User: What surface of the target, a DUF960 domain-containing protein from Eubacteriales, does this antibody Fv cover?

Target sequence: MFDKERYITRGIMEQINPLIYLILWEMLDEKDVEEKDYLQVFDLKISEEEEGLQEIIHTQEKYNNSMKFYTNFGVNAKVYVIDTGESETMFLEGEL

Starting Fv: VH: QVQLVQSGAEVKKPGASVKVSCKASGYTFTWLFMHWVRQAPGQGLEYMGWILASSGNTNYAQKFQGRVTMTRDTSISTVYMEVRRLRSDDTAVYYCATDTIESDVWGQGTLVTVSS VL: DIVMTQSPSSLSASVGDRVTITCRASQNVSYFLHWYQHEPGKAPKLLIYAASFLQGGVTSRFSGSGSGTDFTLTISTLQPEDFATYYCLQSLSRSSTFGGGTKVDIK

Co-folded model of the target and the binder:
């Protein structure tokens, strides 16, 4: 699972800076995720405590992890990645 | 479309201070981070720190803690970097730059020469 | 601070050569690794961001690869305008860090 061709939607392209959505792919590929669900959830939030700090919370069943980094392009969004058996697609909440 | 214009070259004596300005134009002063980088003659690029233009919050690389102060004046879209207690090894070209990977924008550089 | 170690520190090459420059991070920096070209008297120029992505307006002779701790910049066919110093930069930590640089000289 998650070893297929990867796509992003137009919504991702238009709303999520490339540096951010690349890190989402890396978080998904993290070796500590032993059993990957077909659906991966990323909660992107701009820190309430420190301006310019992007926080990401990655969750699937029986796993969560987080990452923080500084960026000019911070965004509040919920992002999904789904493995449909033929491809892996990253999309925004509400797009599908 | 963002342009960064820095103040002119400076010649200083050891022990003095220098304050370099970096003015953003193109009404895109919404960039949150402004970075400062220097290069001494014959040396590599050296990262100095950043300022968040919107809030004035700063972070300095360890080497520069206690000697460098970064400030901004949002009314004229300008950030400042000041080095105190100058030494001869502070002779360098100082650059401001945006934190935008997609829009790699640098100031033209400011030569600061420290000599007795 | 995260230490970035570049190799080699300098090299000599001819127009048309393939050039490879490496950068090693002291700890995992994920994809937060960028490559800059710098000529004295000019501002640095971003070539590659996020390890492998070509900055707009940069010739496709430049390519980058790697993630985590080991990264490579490749110039496929060296041109006269490519004689410069190249730096990697990590941006994962609160304070960014440049590598020591690799000077590419004409042979």
């Amino acid at each position: 699972m998650f070893d297929k061709e990867r796509y992003i939607t137009r919504g991702i392209m238009e709303q999520i800076n490339p540096l951010i959505y690349l890190i989402l792919w890396e978080m998904l590929d993290e070796k500590d995720v032993e059993e990957k669900d077909y659906l991966q959830v990323f909660d992107l939030k701009i820190s309430e405590e420190e301006e310019g700090l992007q926080e990401i919370i990655h969750t699937q069943e029986k796993y969560n992890n987080s990452m923080k980094f500084y960026t000019n392009f911070g965004v509040n969004a919920k992002v999904y990645v789904i493995d449909t058996g033929e491809s892996e697609t990253m999309f925004l909440e509400g797009e599908l | 479309q963002v342009q960064l214009v820095q103040s002119g070259a400076e010649v200083k004596k050891p022990g003095a201070s220098v304050k370099v300005s970096c003015k953003a134009s193109g009404y895109t002063f919404t960039w949150l981070f402004m970075h400062w980088v220097r290069q001494a003659p014959g040396q590599g690029l050296e990262y100095m720190g950043w300022i968040l233009a919107s809030s004035g919050n700063t972070n300095y690389a360890q080497k520069f803690q206690g000697r460098v102060t970064m400030t901004r004046d949002t009314s004229i879209s300008t950030v400042y970097m000041e080095v105190r207690r100058l030494r001869s090894d502070d002779t360098a070209v100082y650059y401001c730059a945006t934190d935008t990977i997609e829009s790699d924008v640098w100031g033209q550089g400011t030569l600061v020469t420290v000599s007795s | 601070d995260i230490v970035m170690t570049q190799s080699p520190s300098s090299l000599s090459a001819s127009v048309g050569d393939r050039v490879t420059i490496t950068c090693r991070a002291s700890q995992n920096v994920s994809y937060f690794l960028h490559w800059y070209q710098h000529e004295p008297g000019k501002a640095p120029k971003l070539l590659i961001y996020a390890a492998s992505f070509l900055q707009g307006g940069v010739t496709s002779r430049f390519s980058g690869s790697g993630s985590g701790t080991d990264f490579t910049l490749t110039i496929s066919t060296l041109q006269p305008e490519d004689f410069a110093t190249y730096y990697c930069l990590q941006s994962l930590s609160r304070s960014s860090t440049f590598g020591g640089g690799t000077k590419v000289d004409i042979k």

Model: It covers one face of a helix, a strand and nearby loops. The light chain (LC) lies mainly over target helix residues L19, L22, I23 and E26 and strand residues F69 and Y70. The heavy chain (HC) mainly meets the loops around E51 and N72.

Every structure and binding effect here is a computed prediction, not a measurement. Numbering runs sequentially along each chain. Binder residues carry HC or LC, and unprefixed residues are the target's. Each step is compared with the baseline, the best design so far.

User: What does HC F33Y with LC Y49F do?

Model: HC F33 rests against G52, Y70, T71 and N72, with a backbone hydrogen bond to N72, while framework residue LC Y49 only grazes P18. The pair is predicted to be deleterious and is dropped. The variant has no reliable pose, so it is unclear whether adding one hydroxyl or removing the other is responsible.

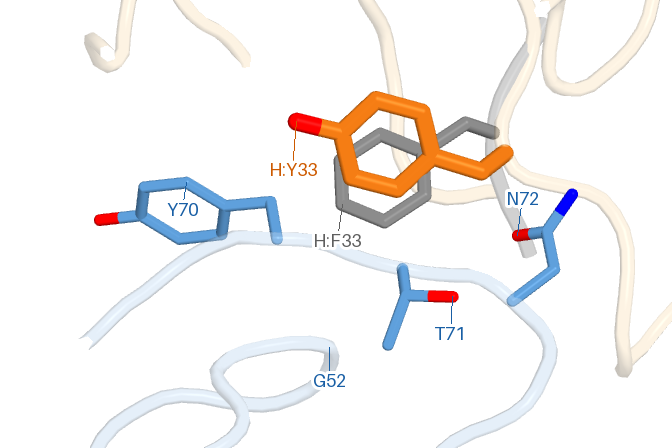
HC F33Y beside target G52, Y70, T71 and N72, with the old side chain gray, the new one orange and target residues blue. Here and below, any dashes link polar atoms that lie close in one sampled model; the text counts only contacts that most of the models share.

User: And HC L32N?

Model: HC L32, in CDR-H1, leans on N72. With asparagine there, the Fv is less likely to bind, by the model, so the starting design stays. No dependable placement emerges to explain why.

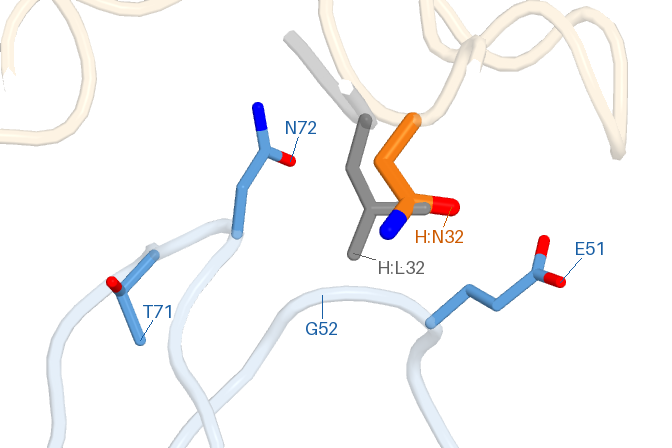
HC L32N with target E51, G52, T71 and N72.

User: How about HC F33L/S54M/D99T with LC S30I?

Model: HC F33 and HC D99 both touch N72, HC S54 hydrogen-bonds to E51, and LC S30 to E26. This step is expected to reduce affinity and is discarded. Its pose is uncertain. Methionine and isoleucine cannot replace the serine hydroxyls as partners for glutamate, which may contribute.

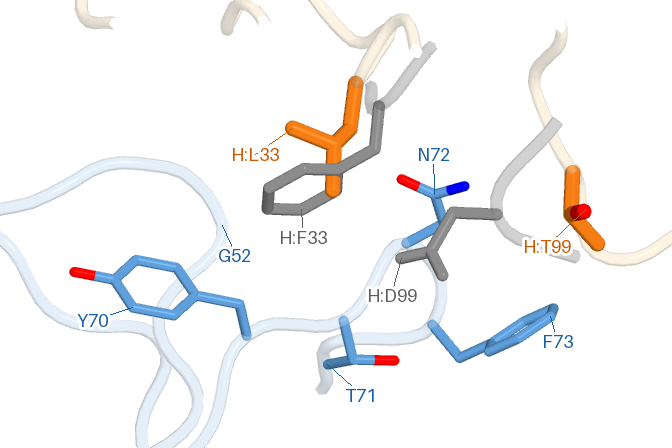
HC F33L/D99T near target G52, Y70, T71, N72 and F73.

User: What about HC L32I/F33W/L52I/D99T?

Model: HC L52, in CDR-H2, sits against E51, and the other old residues gather around N72. The prediction is deleterious, leaving the baseline unchanged. Without a trustworthy structure, no single edit can be blamed.

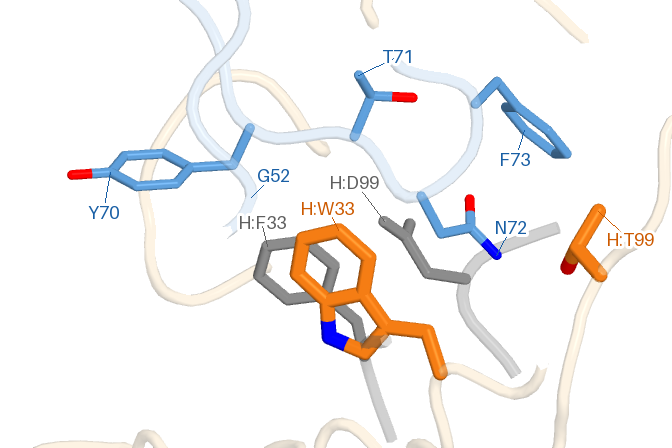
HC F33W/D99T near target G52, Y70, T71, N72 and F73.

User: What happens with HC D99E?

Model: This CDR-H3 aspartate lies against N72. Lengthening it is expected to enhance affinity, and the variant becomes the baseline. HC E99 makes a backbone hydrogen bond with N72 and reaches F73. HC T98 also gains a hydrogen bond to N72, and LC Y31 meets I23. Since the charge is unchanged, the extra methylene probably helps through reach and fit.

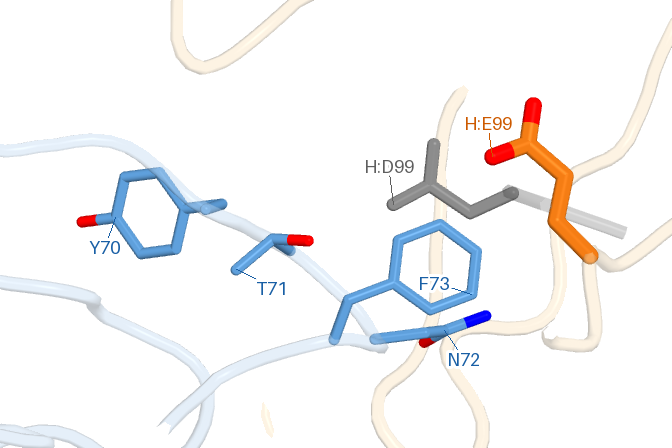
HC D99E alongside target Y70, T71, N72 and F73.

User: What does LC Y31N/F53R do to that baseline?

Model: Both rings lie on the helix, LC Y31 over I23 and E26, and LC F53 over P18 and L22. The variant is much less likely to bind, by the model, and is set aside. It cannot be placed with confidence, but a short amide and a charged guanidinium may cover this largely nonpolar face poorly.

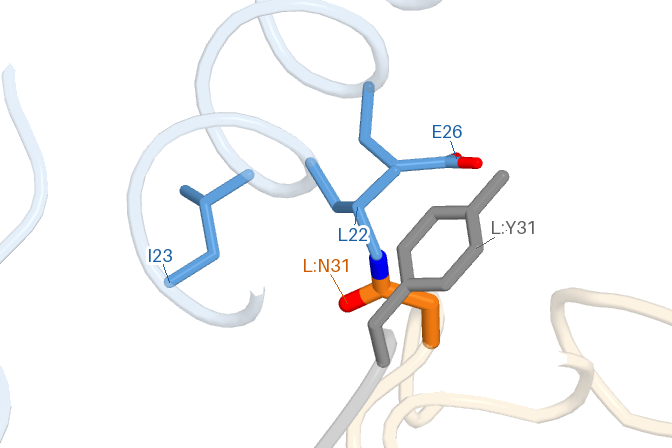
LC Y31N with target L22, I23 and E26.

User: And HC L32N with LC Y31K/F53L?

Model: The same rings are replaced, along with HC L32, which now only brushes N72. The combination is predicted to be beneficial, and all of it carries forward. LC K31 lies along L22, I23 and E26, LC L53 keeps P18 and L22, and framework residue LC S67 gains a hydrogen bond to E26.

Lysine's long stem and leucine plausibly preserve nonpolar cover without rings. HC N32 remains marginal. It was predicted to be deleterious alone in the starting design, so either its effect depends on context or the other edits outweigh it.

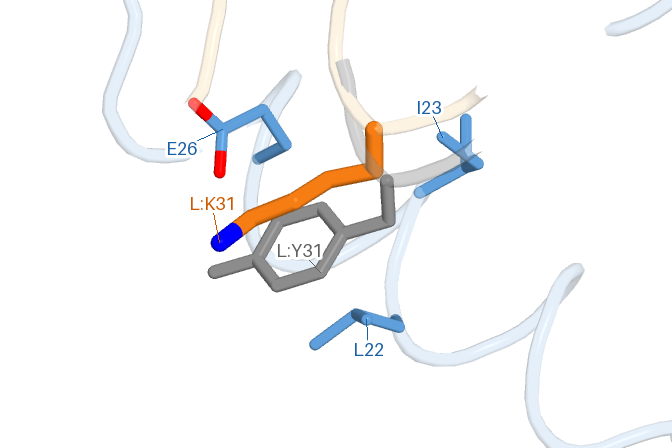
LC Y31K with target L22, I23 and E26.

User: What comes of HC L52S with LC F32A/L92F/R94K?

Model: HC L52 touches E51, and LC F32 spans L19, I23, M67 and F69. In CDR-L3, LC L92 skims K68 and F69, while LC R94 forms a salt bridge with E50 and both contacts and hydrogen-bonds to Y70. Together the edits make the Fv more likely to bind, by the model, giving a new baseline.

LC A32 keeps only L19, while LC F92 takes over M67 and F69 and pairs its backbone with that of Y70. Removing one ring may make room for the other. HC S52 and HC N57 now hydrogen-bond to E51, and LC S30 reaches I23. There are losses too: LC K94 holds only its packing on Y70 in this structure, and HC F33 shifts toward E51, giving up Y70, T71 and its hydrogen bond to N72. The credit belongs to the set.

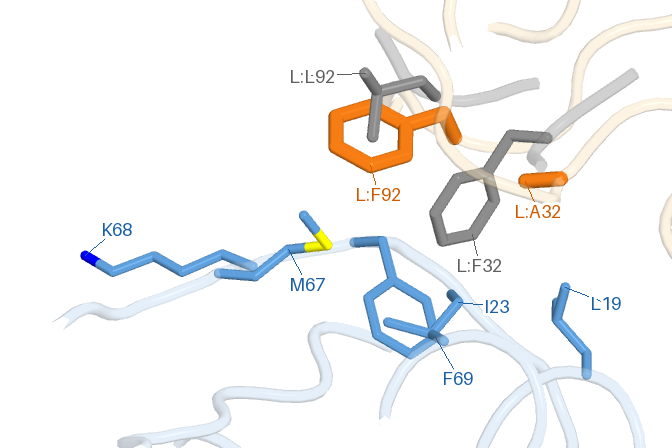
LC F32A/L92F among target L19, I23, M67, K68 and F69.

User: How does HC E99M with LC S91M/K94M fare?

Model: HC E99 rests on F73 and LC K94 on Y70, which LC S91 hardly reaches. A large reduction in affinity is expected, so the methionines are not kept. No firm pose results. Losing the positive charge near E50 or crowding LC 91 could contribute, as could losing the HC glutamate.

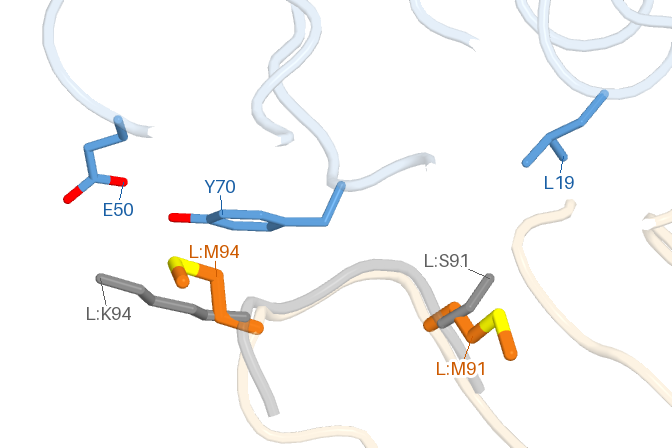
LC S91M/K94M, laid onto the earlier design's pose, with target L19, E50 and Y70.

User: What about HC N32D/I101F?

Model: HC N32 is at the fringe of N72, and HC I101, in CDR-H3, contacts F73. This step is predicted to be beneficial, and both edits join the baseline. HC F101 keeps F73, extends over I16, N17 and P18, and makes a backbone hydrogen bond with N17. LC Y49 also gains a hydrogen bond to N17 and contact with L19.

The larger ring seems to bridge F73 and the start of the helix. HC D32 stays peripheral, making phenylalanine the likelier contributor, though it is not tested alone.

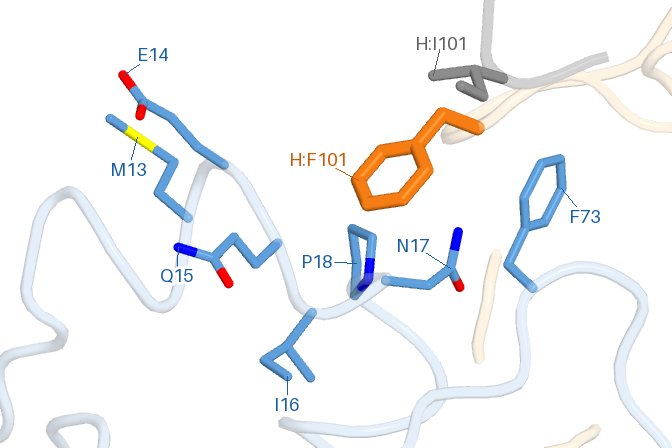
HC I101F with target M13, E14, Q15, I16, N17, P18 and F73.

User: And its neighbor, HC T100M?

Model: HC T100 makes only glancing contact with F73. Methionine is expected to reduce affinity, so threonine stays. HC M100 merely grazes N72, while HC F101 loses its packing on I16 and N17, LC S30 leaves I23, and HC D32 comes near the like-charged E51. The cost appears indirect, perhaps from a shift in how CDR-H3 sits.

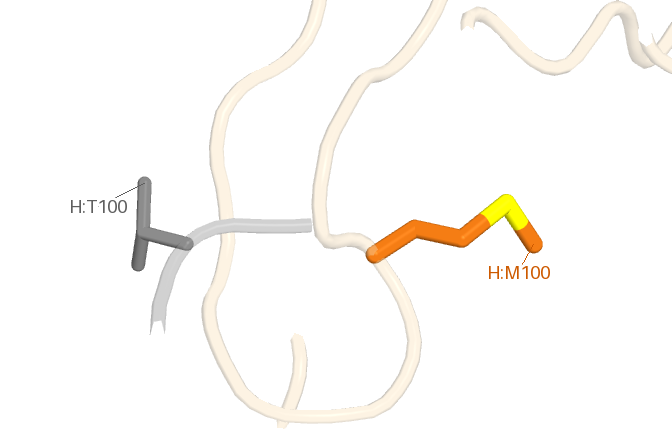
HC T100M, with the old binder laid onto the new pose and no target residue near enough to draw.

User: What does HC F33M/S52T/F101T with LC F92L do?

Model: HC F33 touches E51, G52 and N72, and HC S52 hydrogen-bonds to E51. HC F101 spans I16 to P18 and F73, and LC F92 covers M67 and F69. The step is predicted to be strongly deleterious and is rejected.

HC T52 and LC L92 preserve their predecessors' contacts. HC M33 packs only against G52, though it gains a backbone hydrogen bond to N72. HC T101 retains just F73, LC Y49 loses N17 and L19, and LC S30 loses I23. Uncovering the start of the helix is a likely part of the cost.

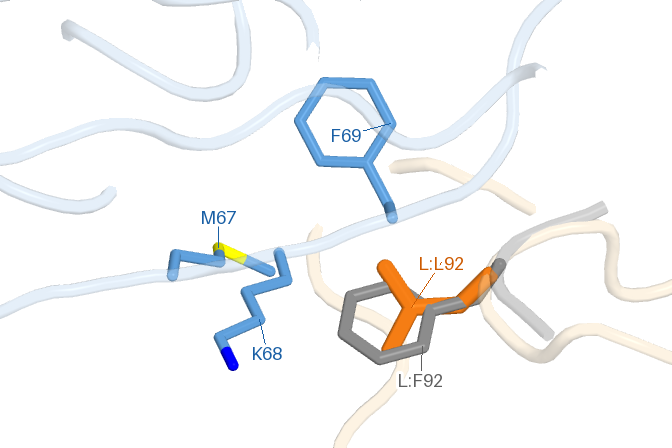
LC F92L against target M67, K68 and F69.

User: How about LC N28S/L53F/F92D/S93Y?

Model: LC N28 has no stable contact, LC L53 sits on P18, and LC S93 is just within reach of Y70. LC F92 lies on M67 and F69, its backbone bonded to Y70. By the model, this variant is far less likely to bind, and the baseline holds. Its pose is unresolved, but an aspartate facing methionine and phenylalanine is a reasonable suspect, since burying a charge is costly.

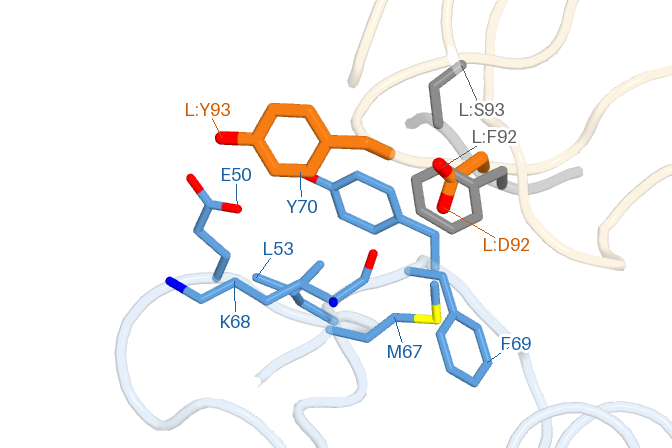
LC F92D/S93Y with target E50, L53, M67, K68, F69 and Y70.

User: And LC N28Y/Y49L/S91N?

Model: LC N28 is clear of the target, LC Y49 hydrogen-bonds to N17 and touches L19, and LC S91 skirts L19 and Y70. Reduced affinity is expected, so none is retained. LC Y28 reaches M67 and LC N91 remains marginal, but LC L49 only brushes P18. Losing the tyrosine's reach and hydroxyl may outweigh the new contact.

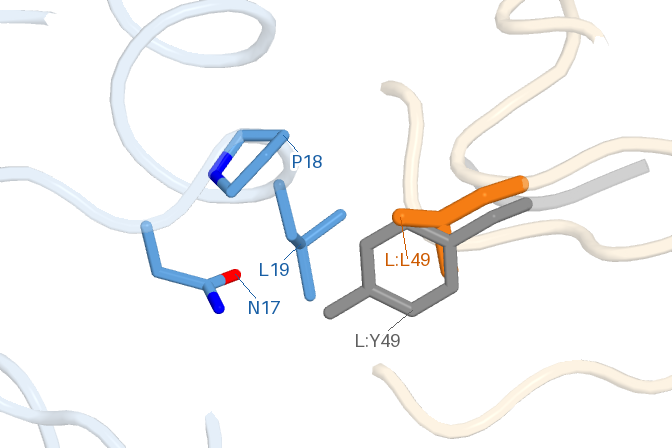
LC Y49L near target N17, P18 and L19.

User: What happens with HC F33W and LC K31R/S93A?

Model: HC F33 contacts E51, G52 and N72, LC K31 now rests only on L22, and LC S93 scarcely meets Y70. The prediction is neutral, so the baseline stays. HC W33 adds T71 and a hydrogen bond to E51. LC R31 adds I23 and a salt bridge with E26, while LC A93 changes little. HC W50 meets E51, but HC D32 also approaches that carboxylate. Repulsion there, or the cost of stripping water from polar groups, may offset the gains.

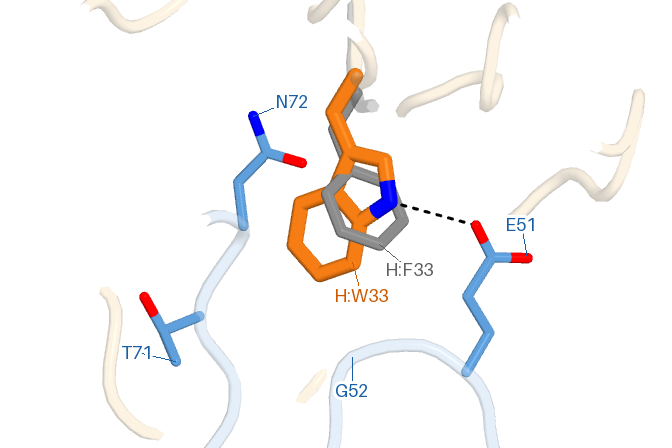
HC F33W with target E51, G52, T71 and N72.

User: What about LC S52E?

Model: This CDR-L2 serine lies at the edge of L22. The edit is predicted to be neutral and is not carried forward. LC E52 does settle against L22, but such a contact at the rim probably adds little.

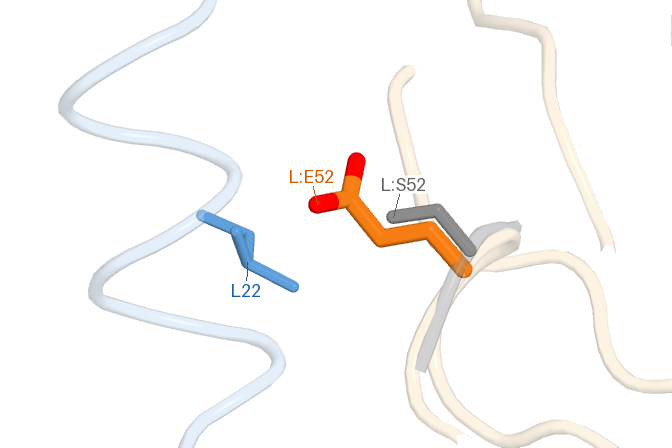
LC S52E beside target L22.

User: Which design comes out best, then?

Model: The one with HC L32D/L52S/D99E/I101F and LC Y31K/F32A/F53L/L92F/R94K. It is far more likely to bind than the starting Fv, by the model, and its interface is predicted with confidence.

Final Fv: VH: QVQLVQSGAEVKKPGASVKVSCKASGYTFTWDFMHWVRQAPGQGLEYMGWISASSGNTNYAQKFQGRVTMTRDTSISTVYMEVRRLRSDDTAVYYCATETFESDVWGQGTLVTVSS VL: DIVMTQSPSSLSASVGDRVTITCRASQNVSKALHWYQHEPGKAPKLLIYAASLLQGGVTSRFSGSGSGTDFTLTISTLQPEDFATYYCLQSFSKSSTFGGGTKVDIK

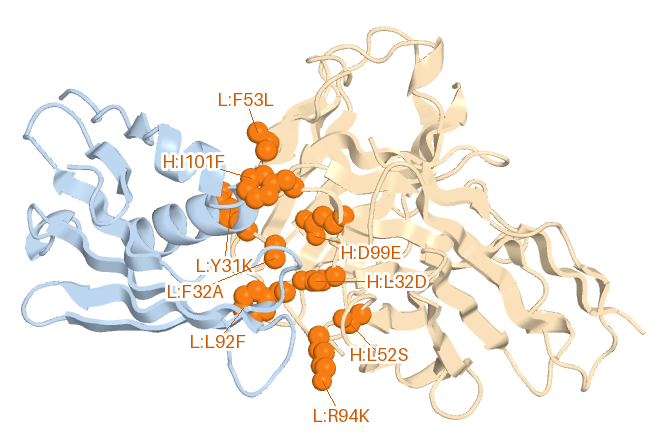
The whole final complex, with the target pale blue, the binder pale orange and side chains that differ from the start as orange spheres.

User: What does this target want from a binder?

Model: The predictions favor aromatic cover at both ends of the helix-and-strand patch: HC F101 between I16 to P18 and F73, and LC F92 on M67 and F69, with its backbone paired to Y70. Along the helix, they favor small LC A32 and LC A50 over L19, LC L53 on P18, a long lysine or arginine at LC 31, and LC Y49 reaching N17.

The acidic rim suits hydrogen-bond donors and positive charge. HC S52, S55 and N57 surround E51, LC S67 meets E26, and LC K94 forms a salt bridge with E50 in the final structure. Near the N72 loop, the predictions favor a ring at HC 33 and glutamate over aspartate at HC 99.

They disfavor methionine at HC 100 and combinations that shrink HC 101, put an acid at LC 92, remove the LC 49 tyrosine or take the charges from HC 99 and LC 94. Only the HC 99 and HC 100 preferences rest on single edits, so the rest are less certain. Extra contacts at the rim do not by themselves raise predicted affinity.